# Varying a minibinder against intracellular protease 1

The target was intracellular protease 1, possibly represented here by a single domain. The site on it was made largely of loops, with a few helical residues, and mixed charged and polar side chains with some nonpolar surface.

Target sequence: MKVLFLSADGFEDVELIYPLHRIKEEGHEVYIASFERGRITGKHGYSVEVQLSFDEVDPDEFDALVLPGGKAPEIVRLNEKAIEITRKMFEAGKPVASICHGPQILISAGVLRGRKGTSTITIRDDVRNAGAEWVNEEVVVDGNWVSSRHPGDLHAWMREFVKLLR

Starting binder, 69 residues: RERMTLEDAFMLLEGVLAYNADVYSPEFLRRFRAEYEAALERAAAESPDGIILIDEDDVEDALREAAAR

Co-folded model of the target and the binder:
Amino acid sequence: MKVLFLSADGFEDVELIYPLHRIKEEGHEVYIASFERGRITGKHGYSVEVQLSFDEVDPDEFDALVLPGGKAPEIVRLNEKAIEITRKMFEAGKPVASICHGPQILISAGVLRGRKGTSTITIRDDVRNAGAEWVNEEVVVDGNWVSSRHPGDLHAWMREFVKLLR
Amino acid sequence: RERMTLEDAFMLLEGVLAYNADVYSPEFLRRFRAEYEAALERAAAESPDGIILIDEDDVEDALREAAAR
């Protein structure tokens, strides 16, 4: 499968880097999209290479989506193309993994009405106001949506998400 | 700062500790967690409505302060 990450400078380092390698371990291809090709740097100083700008992404060419947290979702959610990619992939029923602040992008895409998931506690009200049931669990699986709260949940998050890639 | 119940403040603390788990020793984080939870309990008990005013920066600052001692 081809798995797309949407992120930017300020990502929570392990919330991008861990799933990137965990998904590769399962034999899938991973691609990072951001505002431009090049490198982005996480909150803790790790850098990763970006293969695609948001404008270069055709969502139909990707099988699954990963939305790491940190500060990056606050900026990513302002990009209309990133929101369109997210909405199209989520509405198509493709697997979507979000963690921490990652659901900010889903909220802007308007896809959470009637859904069930989790996030970092600091955006719980935003998730609820977007029409989702918020629960305090290390992982929530709601159809195609797999969500977790913070780095303490990484193991459960990817355990459940990779099941949807099979 | 945000208005939080004690339960919500515990969830906030858990998240901040998770974000910093690779910076500090597990023993240090366990001691810090116990002390900070006790402080949150006192704050909630002293508040007229049980509400605590706190954000992630407050916890991060306290964590750095404790590590510097």

All structures and outcomes here came from computational prediction rather than measurement, and real binding may differ.

Each round edited the template, meaning the best design up to that point. Target residues are always labelled as such; all others belong to the binder.

## Round 1: D8L

D8, in the binder's first helix, formed a salt bridge with target R124. In the prediction, replacing it with leucine appeared to compromise binding, and the template stayed. The variant could not be placed reliably on the target. Leucine cannot pair with arginine's charge, which probably explains the loss.

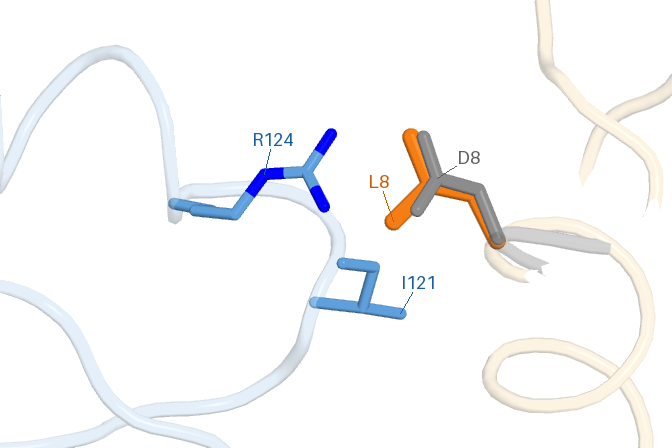
D8L overlaid on the template's pose, with the old side chain gray, the new one orange, and target I121 and R124 blue. Throughout, dashed lines are the polar contacts of just the one model drawn; the text counts only contacts that most of the models share.

## Round 2: D8Y

The same aspartate, the partner of target R124, became tyrosine. The predicted hold on the target was looser, so D8 remained. Again no dependable pose emerged. Tyrosine can hydrogen bond but is uncharged, suggesting that a polar group alone could not replace the carboxylate.

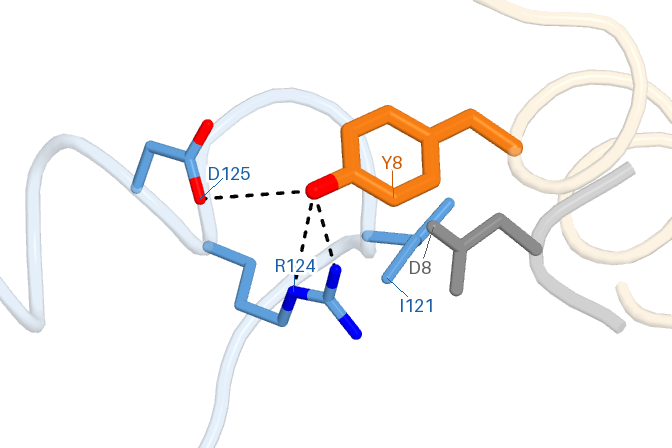
D8Y beside target I121, R124 and D125.

## Round 3: M11L and Y19S

In the first helix, M11 rested against target I121 and N136. Y19 lay against target E12, C100, H150 and P151 and hydrogen bonded to target T120. Judged against the template, the predicted effect was an improvement, and both edits were carried forward.

L11 still touched target I121, while S19 hydrogen bonded to target E12 and H44, with a backbone bond to that histidine as well. A small hydroxyl side chain may have suited this polar patch better than a ring, though neither edit was tested alone.

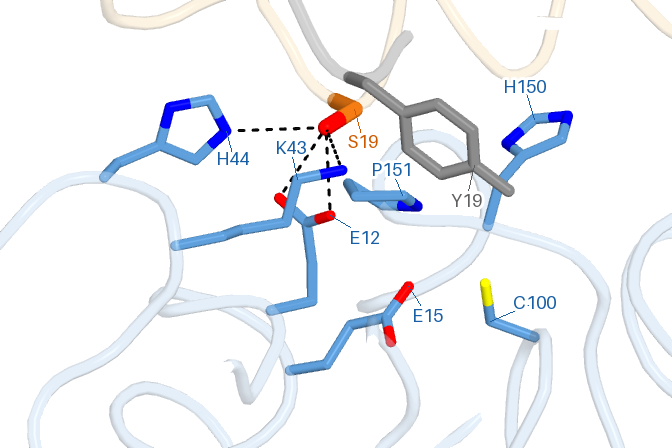
Y19S among target E12, K43, H44, C100, H150 and P151.

## Round 4: D22M

D22, late in the first helix, only grazed target V14. Methionine there amounted to a predicted improvement and joined the template. M22 made no persistent contact with the target, so the contacts did not explain the gain.

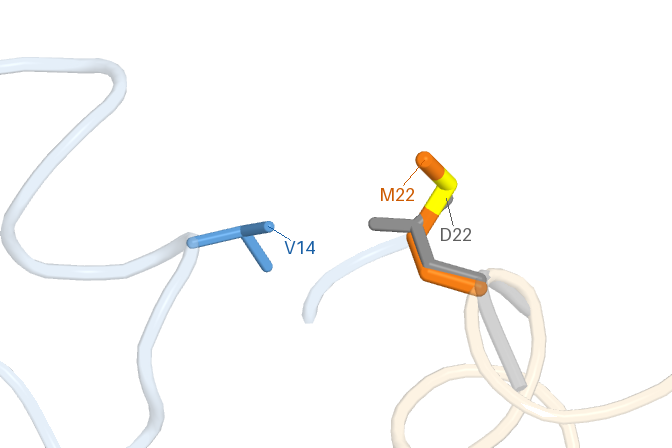
D22M with target V14.

## Round 5: E14H

E14, midway along the first helix, leaned on target H150 and hydrogen bonded to it. When histidine was introduced, the modelled complex was far weaker, and the edit was dropped. There was no trustworthy pose to inspect, but a ring may have been hard to accommodate beside the target's own histidine.

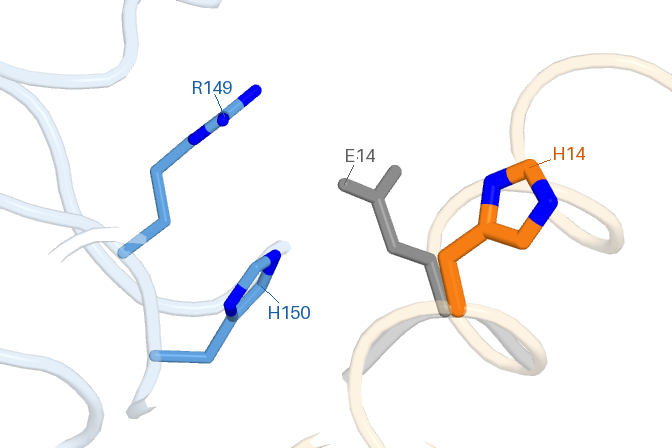
E14H superimposed on the template's pose, near target R149 and H150.

## Round 6: G15D and S19Y

G15, in the first helix, just brushed target H150, while S19 hydrogen bonded to target E12, K43 and H44. Together the edits appeared to compromise predicted binding severely, and neither was kept.

D15 bonded to target T120 and the backbone of target I121, and Y19 recovered its original contacts. Giving up serine's polar network, or burying a charge where glycine had been, could have outweighed those additions.

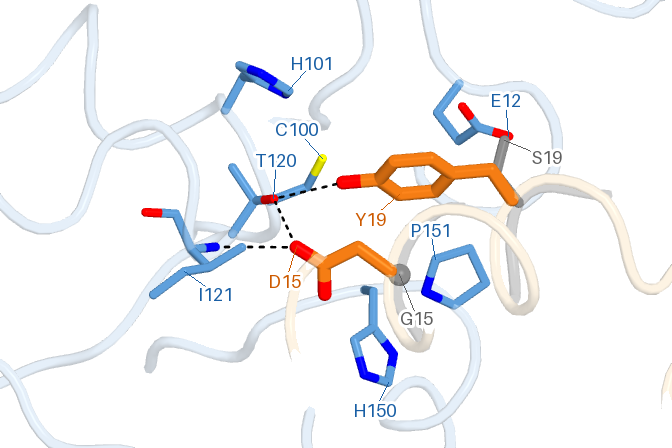
G15D and S19Y with target E12, C100, T120, I121, H150 and P151.

## Round 7: E14N

Asparagine replaced the glutamate that touched and hydrogen bonded to target H150. The computed hold was neither appreciably tighter nor looser, and the template retained E14.

N14 had no lasting target contact, and S19 lost its bond to target K43. Apparently those interactions were dispensable, which suggested that histidine's trouble had come from its own shape or chemistry more than from the missing acid.

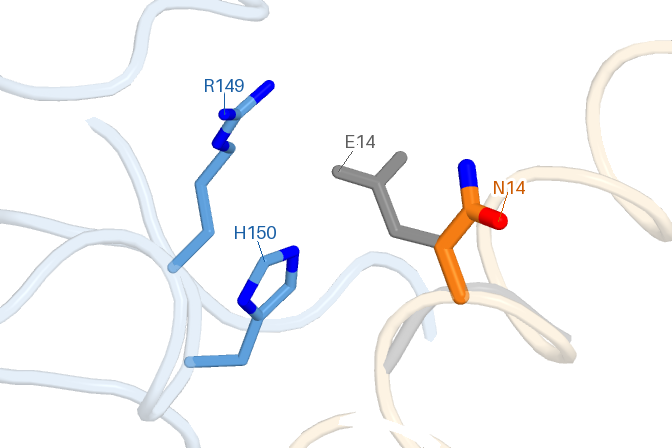
E14N alongside target R149 and H150.

## Round 8: E14S and N20Y

E14 engaged target H150, whereas N20, further along the helix, scarcely reached target H44. This pair of edits was a large predicted setback and was discarded. With no reliable placement, I could not tell whether the short serine, the bulky tyrosine or both were responsible.

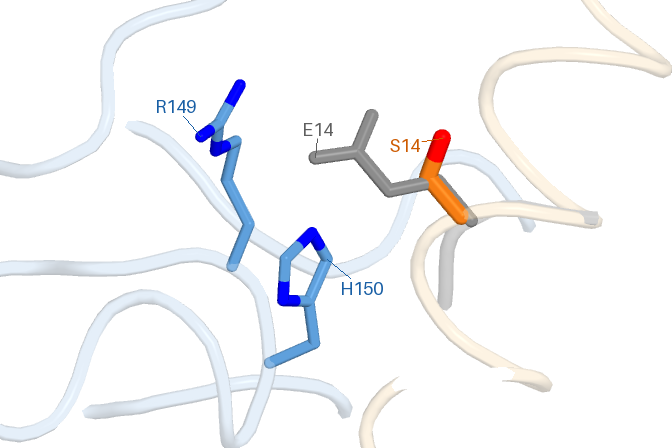
E14S with target R149 and H150.

## Round 9: E2Q

E2, in the first strand, had no regular partner on the target. With glutamine in its place, the predicted complex was tighter, and this became the template. Q2 hydrogen bonded to the backbone of target T122. An amide can donate a hydrogen bond where a carboxylate cannot, a plausible source of the gain.

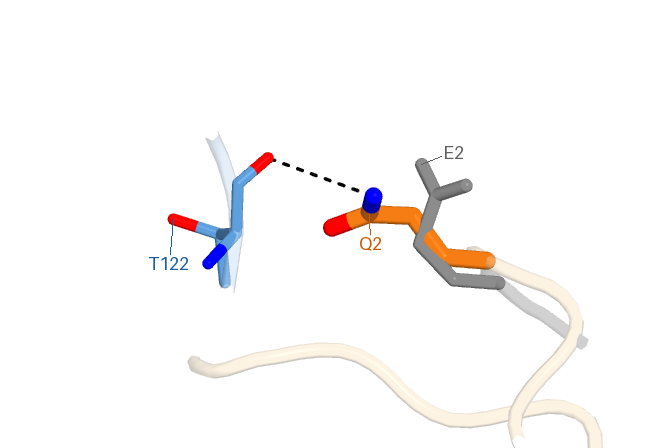
E2Q next to target T122.

## Round 10: M4F and V23Q

M4, in the first strand, lightly touched target T122, and V23, in the first helix, sat against target H44. Relative to the template, modelled binding improved, and both edits were adopted.

F4 only skimmed target I121, while Q23 stayed against target H44. Glutamine may be a better neighbor for that polar ring, but the contacts changed too little to explain the result or credit either edit.

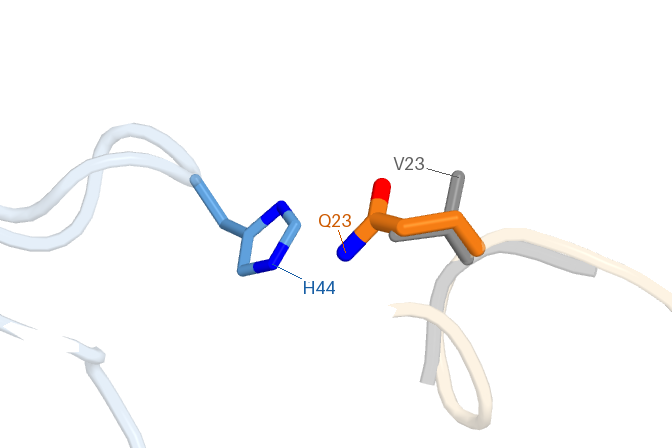
V23Q beside target H44.

## Round 11: D8N and N20L

D8 held the salt bridge to target R124, and N20 made glancing contact with target H44. The edits appeared to weaken predicted binding greatly, leaving the template unchanged.

No convincing pose was found. Asparagine keeps roughly aspartate's shape without its charge, so the result fitted the earlier evidence for the salt bridge, although N20L may have contributed.

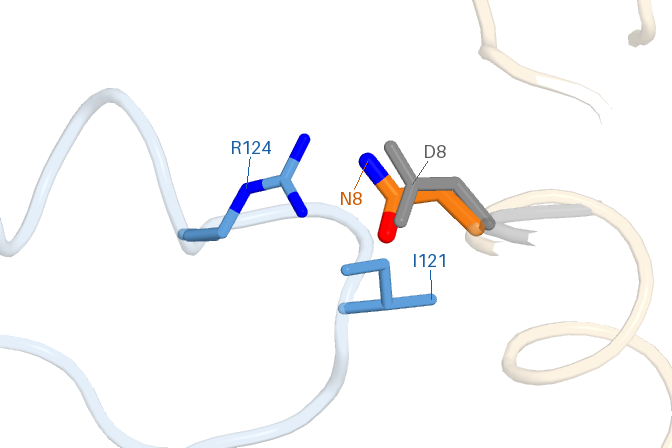
D8N laid over the template's pose, with target I121 and R124.

## Round 12: F4V and N20W

F4 and N20 lay at the margins, just reaching target I121 and H44, respectively. With valine and tryptophan there, the expected hold was looser, and neither edit went forward.

V4 made no sustained contact, W20 settled against target K43 and H44, and L12 shifted from target I121 to T122. The large indole may have nudged the helix, though trimming F4 could also have mattered.

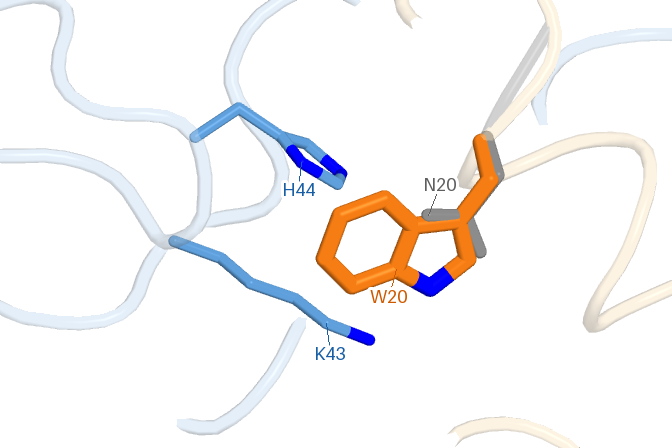
N20W with target K43 and H44.

## Round 13: L11F and L12I

Both first-helix leucines rested on target I121, and L11 also reached target N136 in this template. The effect of the edits was a large reduction in predicted binding, so the leucines stayed.

F11 kept the same partners, but I12 moved to target T122. Q2 lost its packing on that threonine, and E56 gained a hydrogen bond to target T120. Since both replacements were hydrophobic, shape was the likely problem.

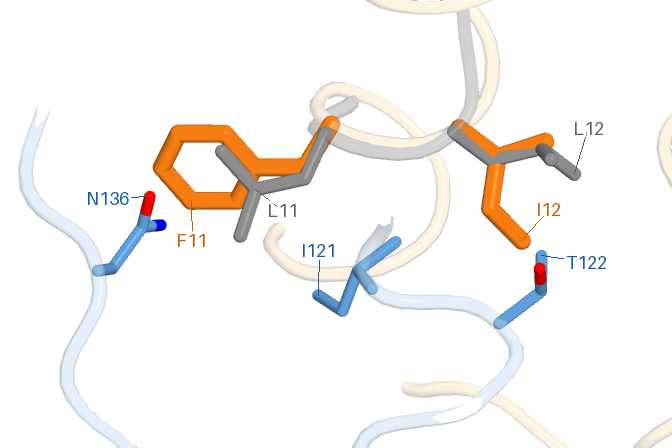
L11F and L12I near target I121, T122 and N136.

## Round 14: L11K and Q23G

L11 contacted target I121 and N136, and Q23 lay against target H44. In sum, the computed result was a major setback, and both edits were left behind.

K11 retained leucine's partners but brought a positive charge near target R124, while G23 lost touch with the target. E14 lost its bond to target H150, and S19 lost its bond to target K43 and its backbone bond to target H44. F4 gained packing on target I121, as did A21 on target H44. Charge repulsion and a helix loosened by glycine were both plausible causes.

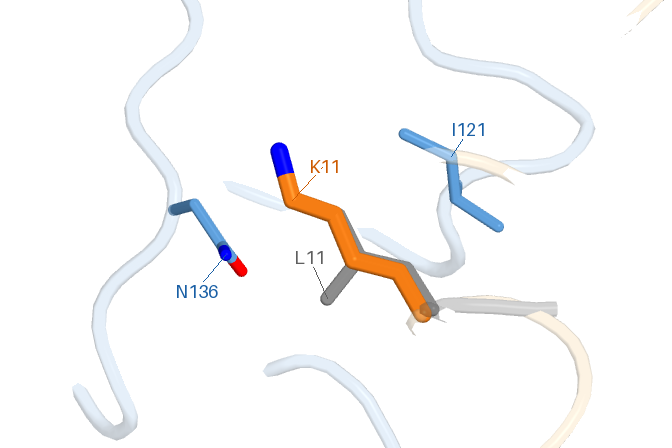
L11K beside target I121 and N136.

## Round 15: S19M and E60W

S19 bonded to target E12, K43 and H44, while E60, in the third helix, formed a salt bridge with target K43. Once these edits were introduced, the modelled complex was much weaker, and the template stood.

M19 lay against target E12 and P151, keeping only the backbone hydrogen bond to target H44. W60 covered target K43 and H44, and E56 left target T122 to pair with that lysine. Large nonpolar groups probably made poor substitutes for the polar interactions, though their separate costs were unknown.

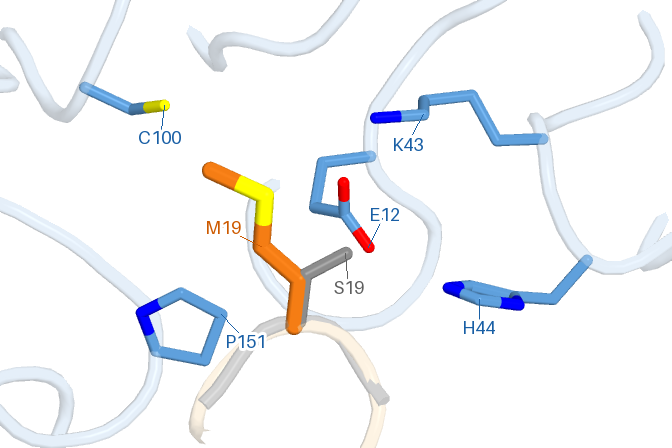
S19M among target E12, K43, H44, C100 and P151.

## Round 16: S19Y and L53E

S19 had its network with target E12, K43 and H44; L53, in the second strand, had no consistent target contact. By the prediction, the pair appeared to impair binding, and it was not retained.

Y19 again met target E12, C100, H150 and P151, bonded to target T120 and kept the backbone bond to target H44. E53 found no partner. This was consistent with a preference for serine at 19, although a charge at 53 might have disturbed the binder's own fold.

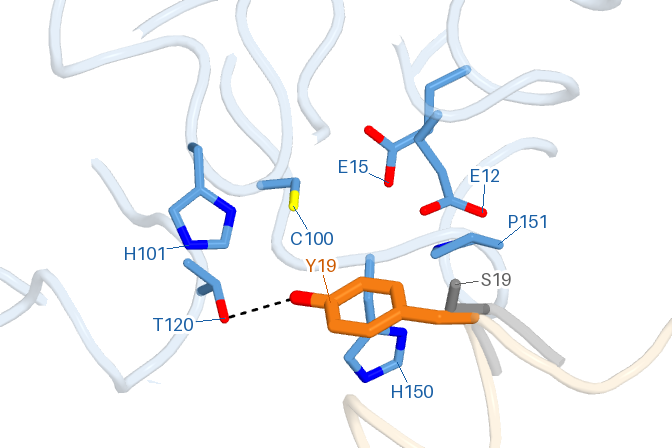
S19Y with target E12, C100, T120, H150 and P151.

## Round 17: E14Y

By now E14 formed a salt bridge with target R149 as well as touching and bonding to target H150. Changing it to tyrosine left the predicted hold far looser, so glutamate remained. The variant's placement was uncertain. As asparagine had been tolerated and histidine had not, aromatic bulk seemed a likelier cause than lost charge.

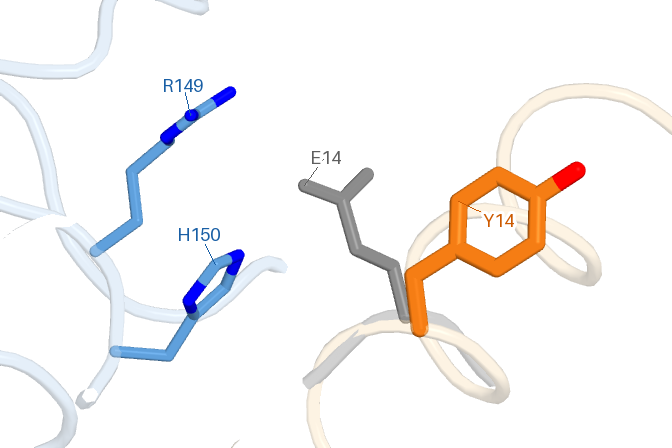
E14Y overlaid on the template's pose, by target R149 and H150.

## Round 18: L12F

L12 sat against target I121. Compared with the template, phenylalanine there reduced predicted binding and was not adopted. F12 spanned target I121 and T122, while E56 gave up that threonine for a salt bridge with target K43. The ring may have crowded a spot that leucine's shape already fitted.

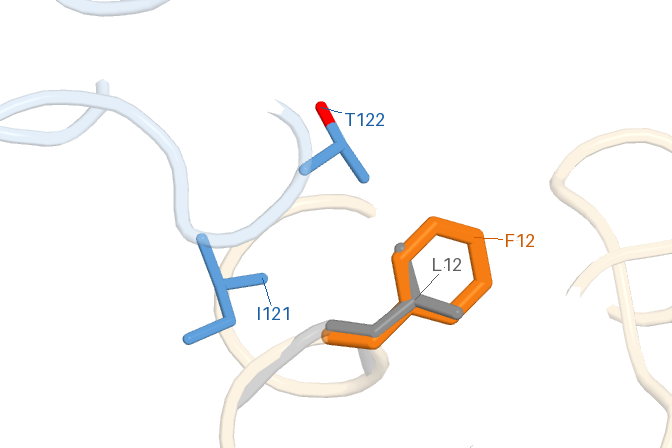
L12F next to target I121 and T122.

## Round 19: A18Y

A18, in the first helix, nestled against target H150 and P151. Tyrosine there was a roughly neutral change in the prediction, and the template kept alanine.

Y18 held both contacts and reached target G152, and Q23 gained a hydrogen bond to target H44. However, L12 lost target I121 and E14 lost target H150, so gains and losses may have cancelled.

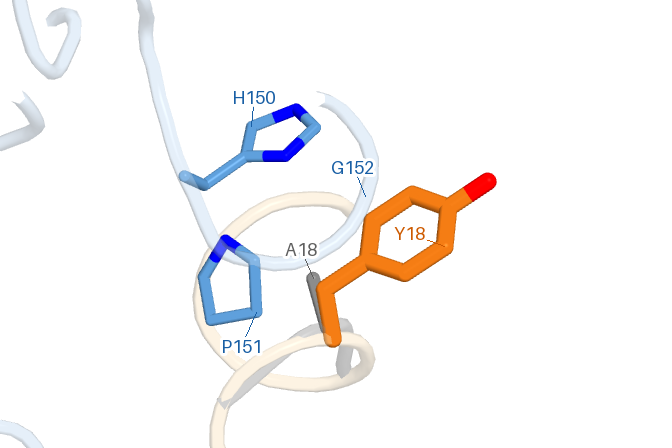
A18Y with target H150, P151 and G152.

## The best design

The template from round 10 was the best overall, carrying E2Q, M4F, M11L, Y19S, D22M and V23Q. It ranked far above the start, and its interface was predicted with confidence.

Final sequence: RQRFTLEDAFLLLEGVLASNAMQYSPEFLRRFRAEYEAALERAAAESPDGIILIDEDDVEDALREAAAR

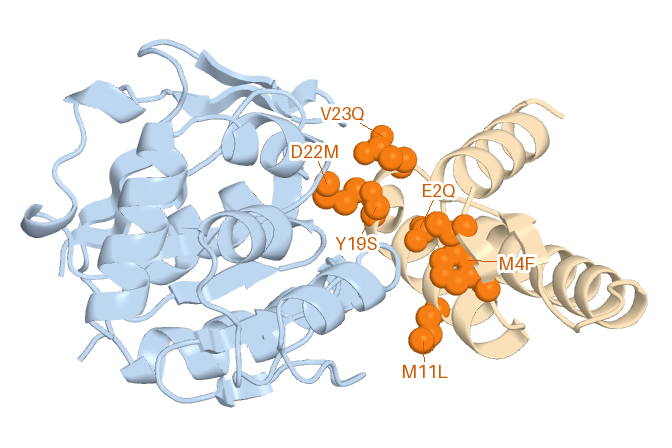
The whole final complex, with the target pale blue, the binder pale orange, and side chains that differ from the start as orange spheres.

## What this target wants from a binder

The predictions favored an interface carried mainly by the first helix. The clearest preference was for aspartate at 8, opposite target R124, since every variant without that charge fared worse. Leucines at 11 and 12 suited the surface around target I121, and a small polar serine at 19 suited target E12, K43 and H44, although positions 11 and 19 were only ever edited alongside others.

Around that core, the predictions favored glutamine at 2, bonding to the backbone of target T122. Q23 lay against target H44, and the third helix supplied E56 against target T122 and E60 paired with target K43, though none of these three was tested alone. M22 helped for no evident reason, and F4's share was unresolved. Position 14 accepted glutamate or asparagine, and position 18 alanine or tyrosine.

The predictions argued against rings at 12 and 14 and, on the less direct evidence of paired edits, against a positive charge or ring at 11 and large hydrophobic side chains at 19, 20 and 60. Bigger residues often added contacts without improving predicted binding; matching each patch's charge, shape and hydrogen bonding appeared to matter more.